Side-chain edits to a minibinder against an Elstera thioredoxin-like protein

An arginine, set among leucines on a helix, is the most distinctive residue of this site on a thioredoxin-like fold domain-containing protein from Elstera. The binder is an 83-residue minibinder. All structures and effects on binding described here are computed predictions, and none comes from an experiment.

Target sequence: MLTRRQFLPVAAASVTLPTLLGAQPAFAAVDPLLLAREGDRVLGKAEAPITIVEYASFTCPHCAHFANKVLPEVKKNWVETGKAKLVYRDFPLDRVAYEAAILARAVPGDRYFAFIDTLFAQQEKWATAKDTKAALSQLAKLAGLGASDIDAAFANKVVGDAILAQRLEAAEKLKVDSTPTLFINGKKADHGTYESFSKALSAA

Starting binder sequence: MKRAFTIEFTVDGEERKARVELSEYNTLMIFVLKNGKIPAFFDANKDDDEDEEEVVEKVAKVTKEELEKLGLKPDMKVKVKRV

The predicted pose of the binder on its target:
């Protein structure tokens, strides 16, 4: 026999809170794929109002140019000031860049961005080495990884598959077809100079 | 040369596709697709003097060789589709 306690009366008065549906802003929504997501490597404050998403390859000379010649001022004037956050996503253009990306993901989170800065700063040396895995391993050892950590990183299929899945997603859904590709609050931005990039940031 | 195309082939009697992307640095990335995932990928270099037909032949050859290293039996009757 069911007790009346199984049918609690809905004693809560109907909550007739007005919705804000009619007060929504009249501007275009940012593609959810271009928001910071769980698993992203993010530089800057999570609450920063501007989201910069970068798709890049560690072997791409134009990516090294952006990282070495544009990004330092972006970091100083926009990221460190709390105005923007940088989301870095791998888009390897070759197997060497894929291997570098896997290795970088083994670096502890608080050293990740310094390590990828080193990869771009030293790109001409390690990317053209006769043995690129050995050159990458040397840089990772300088970043504090042991030999067994480096071996485990290169063998990490879970990380490798995640990099490839995110790359395929970017190519198919966001139509990313070159590197670097920069999005500022969901809009592609010119990345050739700090002047052009900071103009896009100011307009965001 | 197009930035991306798809080749179709079979492995042990099952249909497979590979997405092929040519970078601005003449690297061909060959992503073997299965059920929305990439269980394998390979790369090759495009020579400056290779036309589209020669690139497709190179891609088919590299794909066949790499899959055979894995113990598979690909049939590289390649269909090309633009992406």
């Amino acid at each position: 026999m069911l007790t009346r306690r199984q049918f609690l009366p809905v004693a809560a008065a109907s909550v007739t809170l007005p919705t804000l549906l009619g007060a929504q802003p009249a501007f275009a929504a940012v593609d959810p794929l271009l928001l910071a997501r769980e698993g992203d490597r993010v530089l800057g404050k999570a609450e920063a109002p501007i989201t910069i998403v970068e798709y890049a390859s560690f072997t791409c000379p134009h990516c090294a140019h952006f990282a070495n010649k544009v990004l330092p001022e972006v970091k100083k004037n926009w990221v460190e000031t709390g105005k923007a956050k940088l989301v870095y996503r791998d888009f390897p253009l070759d197997r060497v860049a894929y291997e570098a990306a896997i290795l970088a993901r083994a670096v502890p989170g608080d050293r990740y961005f310094a390590f990828i800065d080193t990869l771009f700063a030293q790109q001409e040396k390690w990317a053209t080495a006769k043995d690129t895995k050995a050159a990458l391993s040397q840089l990772a050892k300088l970043a504090g990884l042991g030999a067994s950590d480096i071996d485990a990183a290169f063998a990490n299929k879970v990380v490798g598959d995640a990099i490839l899945a995110q790359r395929l997603e970017a190519a198919e859904k966001l139509k990313v077809d070159s590197t670097p590709t920069l999005f500022i609050n969901g809009k592609k931005a010119d990345h050739g100079t700090y002047e052009s990039f900071s103009k896009a940031l100011s307009a965001a | 040369m197009k930035r991306a195309f798809t080749i179709e082939f079979t492995v042990d009697g099952e249909e497979r596709k590979a997405r092929v992307e040519l970078s601005e640095y003449n690297t061909l990335m060959i992503f073997v697709l299965k059920n929305g995932k990439i269980p394998a990928f390979f790369d090759a270099n495009k020579d400056d003097d290779e036309d589209e037909e020669e690139v497709v032949e190179k891609v088919a050859k590299v794909t066949k060789e790499e899959l055979e290293k894995l113990g598979l039996k690909p049939d590289m009757k390649v269909k090309v589709k633009r992406v």

That arginine, the target's Arg167, starts in a salt bridge with binder Glu21. The binder's strands cover the target's Leu164 and Leu168 on the same helix and Leu93 to Arg95 nearby, while a binder loop reaches the target's Cys60 to His62. Each candidate is made from the reference, meaning the best design so far, and compared with it.

Candidate 1. With Ser23Thr + Ile38Val, predicted affinity rises. Thr23, on strand 2, rests against the target's Leu93 as serine did. On strand 4, the smaller Val38 keeps the target's Leu164 but lets go of Leu168, which binder Phe31 now touches. Binder Arg19 also gains a salt bridge with the target's Glu172. Neither edit can be credited alone, and both enter the reference.

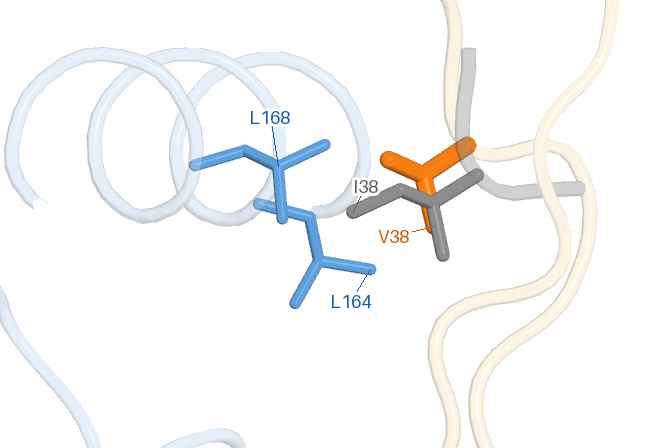
Ile38Val beside target Leu164 and Leu168, with the old side chain gray, the new one orange and target residues blue, as in all close-ups. Only one of the repeated predictions is pictured each time, with dashes for its possible hydrogen bonds; a bond that most other predictions lack is treated as absent in the text.

Candidate 2. Glu21Asn + Pro39Leu is predicted to bind far more weakly. On strand 2, neutral Asn21 offers the target's Arg167 a hydrogen bond in place of a salt bridge. On strand 4, Leu39 loses the backbone hydrogen bond that proline made with the target's Lys157. Either loss could contribute, and the reference stands.

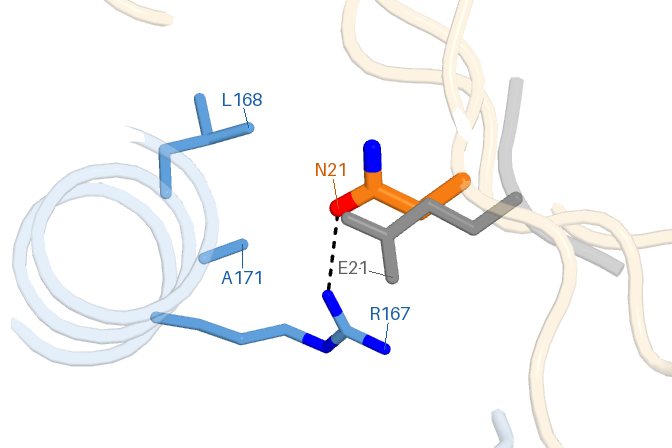
Glu21Asn with target Arg167, Leu168 and Ala171.

Candidate 3. The predicted effect of Val38Glu is negative. Valine packs against the target's Leu164, whereas glutamate finds no lasting partner, and binder Arg19 loses its salt bridge with the target's Glu172. A carboxylate probably suits this nonpolar stretch of helix poorly. Val38 stays.

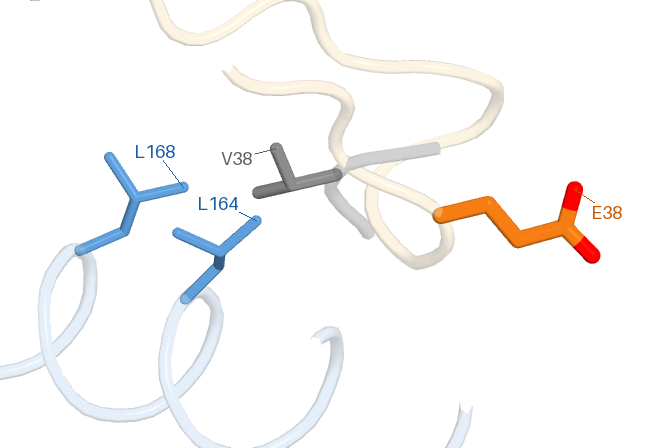
Val38Glu with target Leu164 and Leu168.

Candidate 4. Glu24Gln is predicted to bind more tightly. In the binder's loop, glutamate only grazes the target's His62, Ser178 and Thr179. Glutamine lies against Leu93 and Ser178 and hydrogen-bonds to the Thr179 backbone, while binder Tyr25 gains a hydrogen bond to His62. The amide has similar reach but can donate hydrogen bonds and is easier to bury, which may explain the closer fit. Gln24 is carried forward.

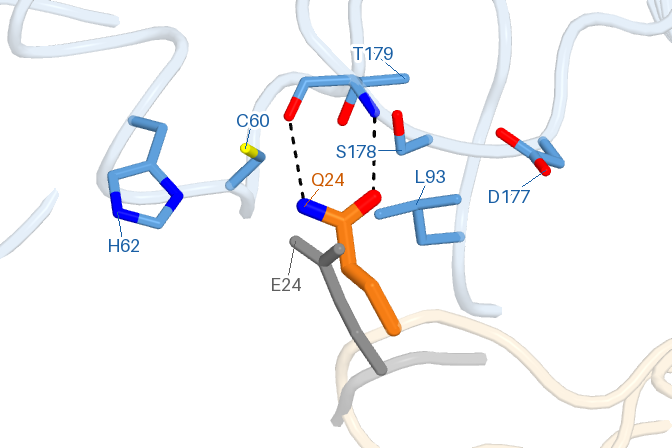
Glu24Gln among target Cys60, His62, Leu93, Asp177, Ser178 and Thr179.

Candidate 5. Predicted affinity falls with Phe31Ile. From strand 3, the phenyl ring spans the target's Leu164, Arg167 and Leu168, but isoleucine only brushes Arg167. Binder Met29 loses the target's Asp94, and binder Phe41 loses its backbone hydrogen bond to Arg95. New contacts, from binder Arg19 to Leu168 and from the Pro39 backbone to Lys157, apparently do not compensate. In this setting the smaller side chain seems to leave the helix poorly covered, and the edit is dropped.

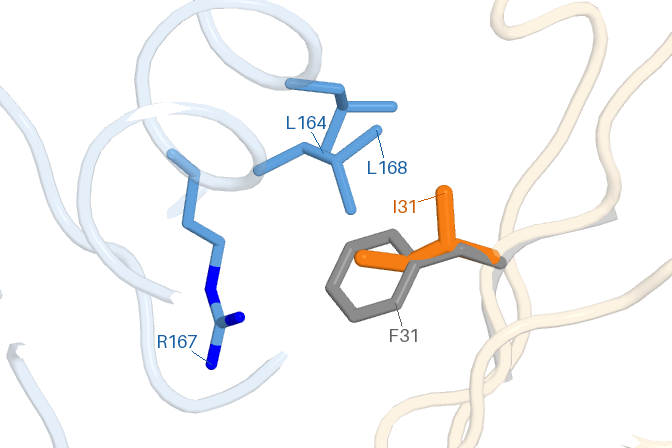
Phe31Ile against target Leu164, Arg167 and Leu168.

Candidate 6. For Glu21Leu + Phe31Tyr, the predicted effect is strongly negative. The complex cannot be modelled with confidence, so the new contacts are unknown. Leucine removes the charge paired with the target's Arg167, and tyrosine adds a hydroxyl to a ring that lay against the target's leucines. Either could be costly, and neither is kept.

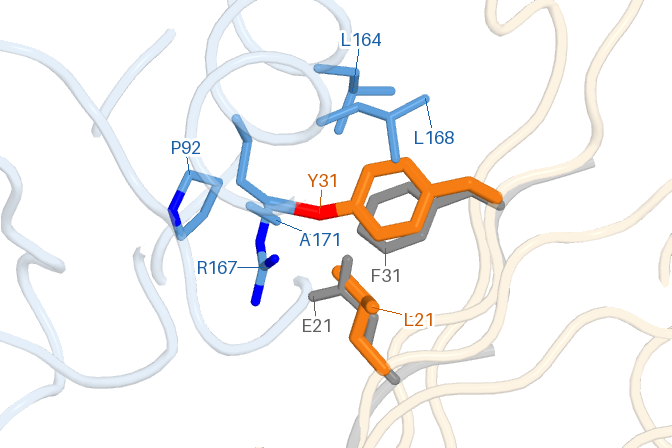
Glu21Leu and Phe31Tyr with target Pro92, Leu164, Arg167, Leu168 and Ala171.

Candidate 7. Gln24Tyr + Phe31Gly is predicted to bind much more weakly, and its placement on the target is uncertain. A bulky ring replaces the amide that bonded to the target's Thr179 backbone, while glycine removes the side chain covering Leu164, Arg167 and Leu168. The two effects cannot be separated. The reference is unchanged.

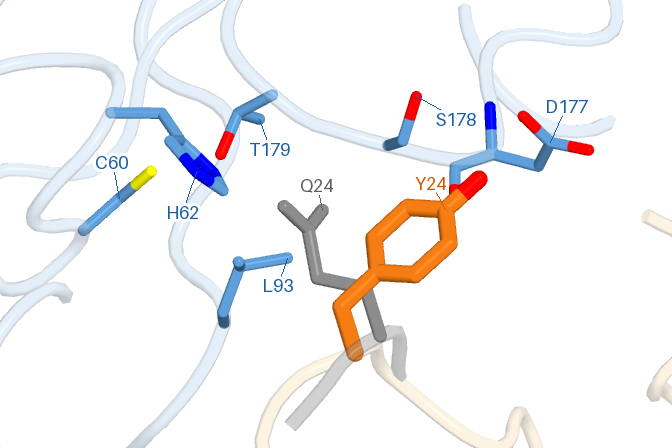
Gln24Tyr laid onto the reference pose, with target Cys60, His62, Leu93, Asp177, Ser178 and Thr179.

Candidate 8. With Gln24Thr + Met29Trp, predicted affinity falls steeply. On strand 3, Trp29 keeps methionine's contacts with the target's Pro92, Leu93 and Asp94, and adds Arg167 and a hydrogen bond to the Leu93 backbone. However, the shorter Thr24 loses Ser178 and Thr179 and hardly reaches Leu93. The binder shifts, bringing its Leu33 and Val38 onto the target's Leu168 and its Tyr25 away from Cys60, Pro61 and His62. The loop's lost hold plausibly outweighs the added packing, and the pair is discarded.

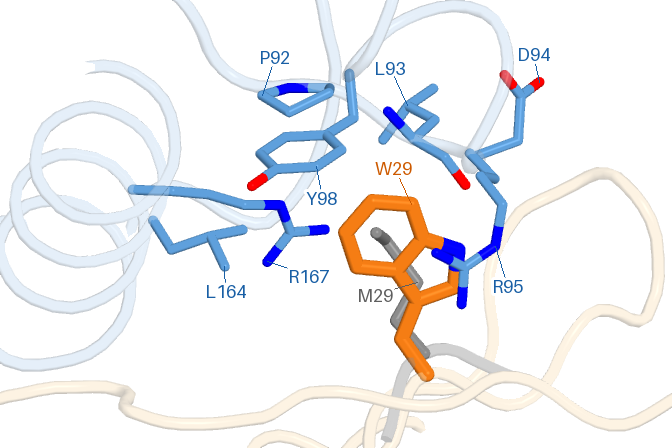
Met29Trp with target Pro92, Leu93, Asp94, Arg95, Tyr98, Leu164 and Arg167.

Candidate 9. Gln24Lys has a large negative predicted effect. Lysine still hydrogen-bonds to the target's Thr179 backbone but no longer packs against Leu93 or Ser178, and binder Tyr25 loses its bond to His62. The backbone bond alone thus appears insufficient. Since glutamate also ranks below glutamine, this spot probably prefers a neutral amide to either charge. Gln24 remains.

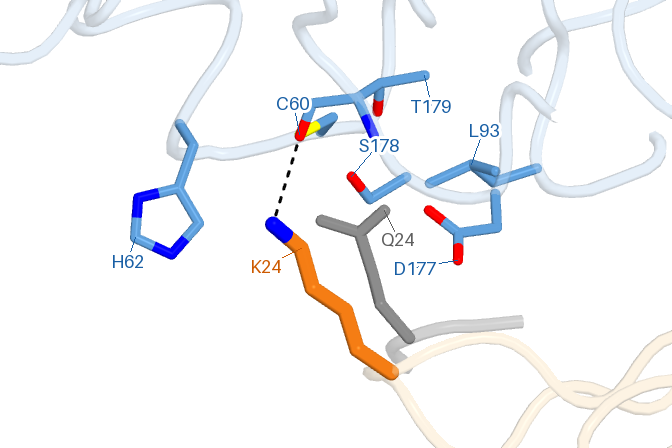
Gln24Lys among target Cys60, His62, Leu93, Asp177, Ser178 and Thr179.

Candidate 10. The predicted effect of Glu21Asp + Asp43Glu is positive. The shorter Asp21 keeps the salt bridge with the target's Arg167. On strand 4, the longer Glu43 packs on the target's Arg95 and hydrogen-bonds to its backbone, just as aspartate did. The contacts do not explain the gain. Both edits join the reference.

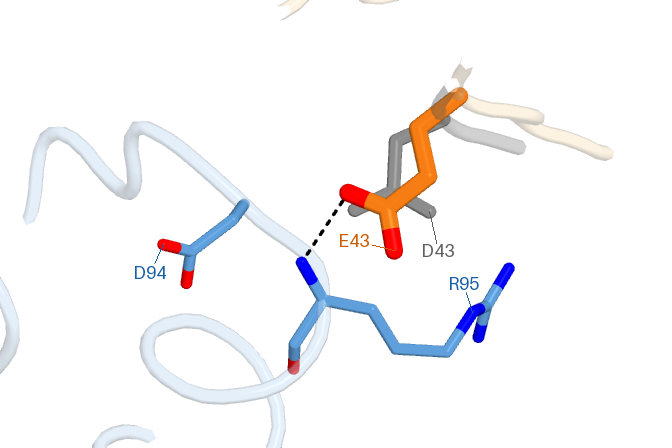
Asp43Glu with target Asp94 and Arg95.

Candidate 11. Phe31Ile + Pro39Phe is predicted to bind more tightly. Where Phe31 touched the target's Arg167 and Leu168, Ile31 sits on Leu164 and Leu168. Pro39 scarcely met the target's Lys157, whereas Phe39 bonds to it through the backbone. Binder Asp21 and Met29 now pack on Arg167, and binder Thr27 on Asp94. Phe31Ile alone was unfavorable in candidate 5, so its value seems to depend on Phe39, on the acids changed since, or on both. The pair is carried forward.

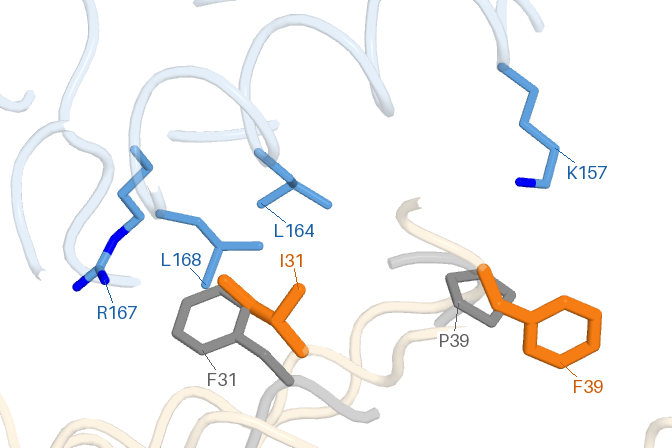
Phe31Ile and Pro39Phe with target Lys157, Leu164, Arg167 and Leu168.

Candidate 12. Thr27Ile + Asp51Thr leaves predicted affinity about the same. On strand 3, Ile27 rests on the target's Asp94 as threonine did, suggesting that the hydroxyl is dispensable. Binder position 51, in a loop, has no persistent target contact with either residue. The reference is retained.

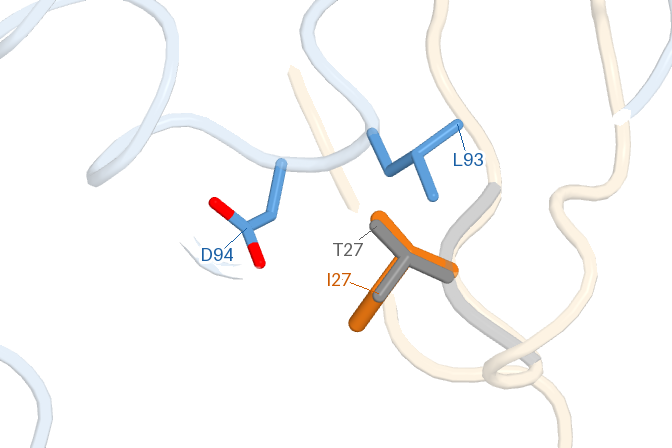
Thr27Ile with target Leu93 and Asp94.

Candidate 13. Predicted affinity falls sharply with Asn45Lys + Val59Ser, and no reliable binding arrangement emerges. Neither binder Asn45 on strand 4 nor Val59 on helix 1 steadily touches the target in the reference, so contacts offer no explanation. Replacing a nonpolar helix residue with serine might disturb the binder's own fold, but this is conjecture. Both edits are dropped.

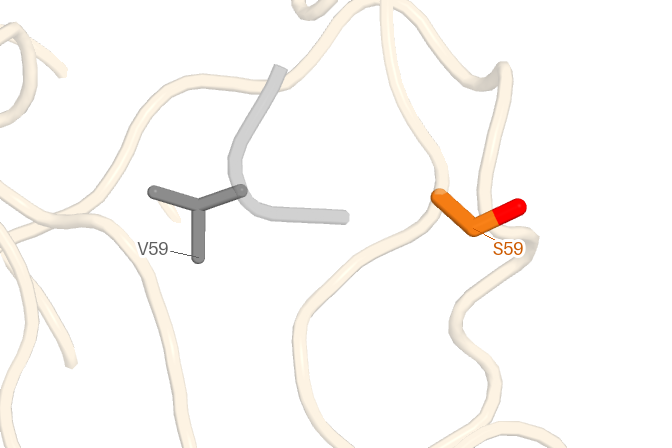
Val59Ser laid onto the reference pose, with no target residue close enough to draw.

Candidate 14. The predicted effect of Tyr25Leu + Asn26Asp is roughly neutral. Leu25 keeps the target's Leu93 and trades Cys60 and Pro61 for Thr59, while binder Thr23 gains a hydrogen bond to the Leu93 backbone. Binder position 26, on strand 3, stays out of steady contact. The exchanges seem to balance, and the reference stands.

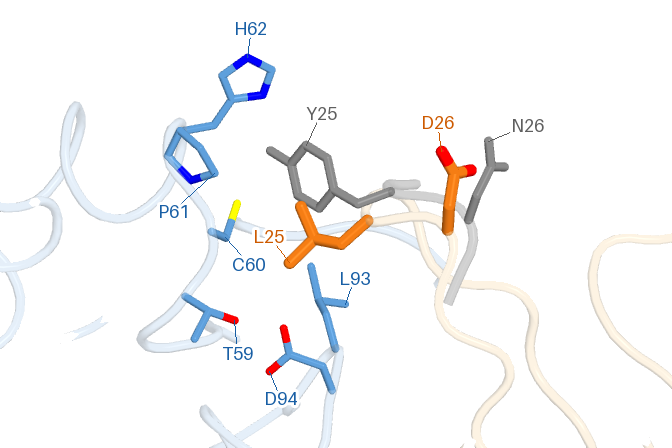
Tyr25Leu and Asn26Asp with target Thr59, Cys60, Pro61, His62, Leu93 and Asp94.

Candidate 15. Arg19Gly + Met29Tyr is predicted to bind far more weakly, with no dependable model of the complex. Glycine removes the strand 2 side chain that lay on the target's Leu168. Tyrosine puts a rigid ring where flexible methionine fitted among the target's Pro92, Leu93 and Arg167. Lost packing or crowding could be responsible, and neither edit is adopted.

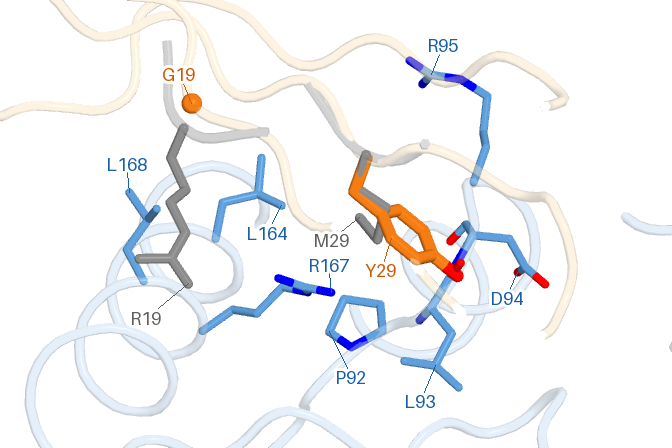
Arg19Gly and Met29Tyr laid onto the reference pose, with target Pro92, Leu93, Asp94, Arg95, Leu164, Arg167 and Leu168.

Candidate 16. With Arg16Phe + Tyr25Leu, predicted affinity is essentially unchanged. Binder position 16, on strand 2, holds no steady target contact before or after. Leu25 again moves from the target's Cys60 and Pro61 to Thr59 while keeping Leu93, and binder Thr23 again bonds to the Leu93 backbone. The repetition suggests that position 25 does not need an aromatic ring. The reference stays as it is.

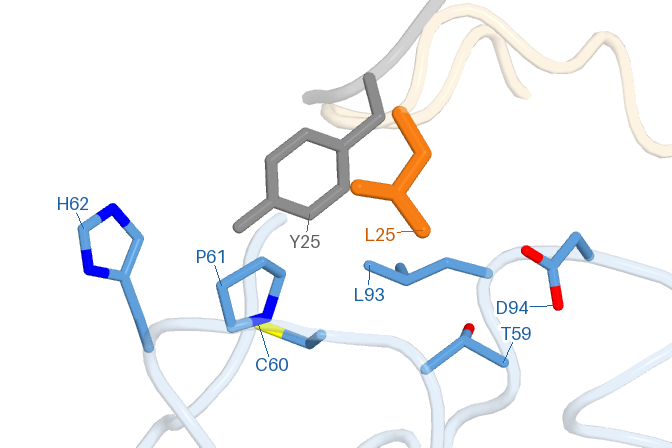
Tyr25Leu with target Thr59, Cys60, Pro61, His62, Leu93 and Asp94.

Candidate 17. Gln24Thr + Thr27Phe has a strongly negative predicted effect, and the binder's position cannot be assigned confidently. Threonine may be too short to reach the target's Ser178 and Thr179, as in candidate 8, and phenylalanine may crowd the target's Asp94. Neither edit is tested alone, and neither is kept.

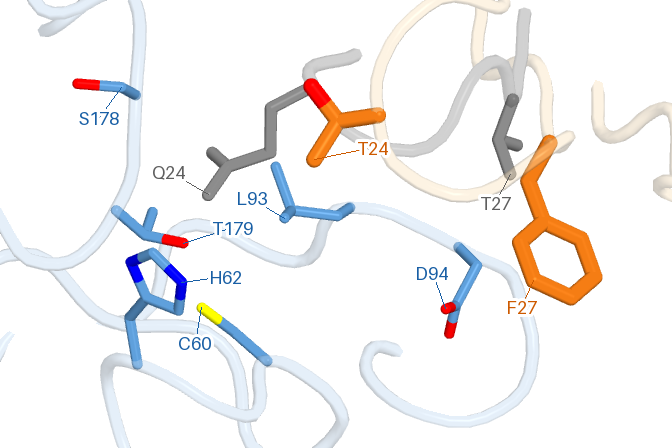
Gln24Thr and Thr27Phe with target Cys60, His62, Leu93, Asp94, Ser178 and Thr179.

Candidate 11 is the best design overall. It carries Glu21Asp + Ser23Thr + Glu24Gln + Phe31Ile + Ile38Val + Pro39Phe + Asp43Glu, has a confidently modelled interface, and is predicted to bind far more tightly than the starting design.

Final binder sequence: MKRAFTIEFTVDGEERKARVDLTQYNTLMIIVLKNGKVFAFFEANKDDDEDEEEVVEKVAKVTKEELEKLGLKPDMKVKVKRV

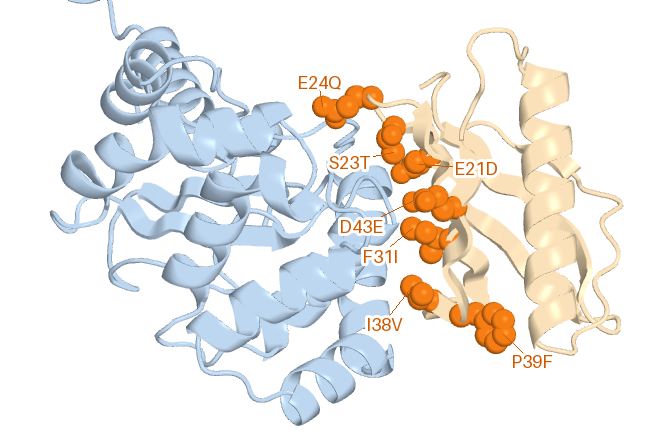
The final complex, with the target pale blue, the binder pale orange and side chains that differ from the start as orange spheres.

Against this target, the predictions favor an acid at binder position 21 to pair with the target's Arg167, and nonpolar side chains along the same helix. Binder Val38 and Ile31 cover Leu164, and Ile31 and the Arg19 side chain cover Leu168, although Ile31 is favored only together with Phe39 and the revised acids. Further along strand 4, binder Phe39 bonds through its backbone to the target's Lys157, Phe41 lies across Asp94, Arg95, Tyr98 and Leu164, and Glu43 bonds to the Arg95 backbone.

Around the target's Leu93, the predictions favor glutamine at binder position 24, reaching Ser178 and the Thr179 backbone, supported by Thr23 and a flexible Met29. Binder position 25 accepts tyrosine or leucine, and position 27 threonine or isoleucine. The clearest things to avoid are a charge at position 24 and an acid at position 38. On weaker evidence from paired edits, the predictions also disfavor a neutral residue at 21, threonine or tyrosine at 24, aromatic rings at 27 or 29, glycine at 19 or 31, and Asn45Lys + Val59Ser away from the interface.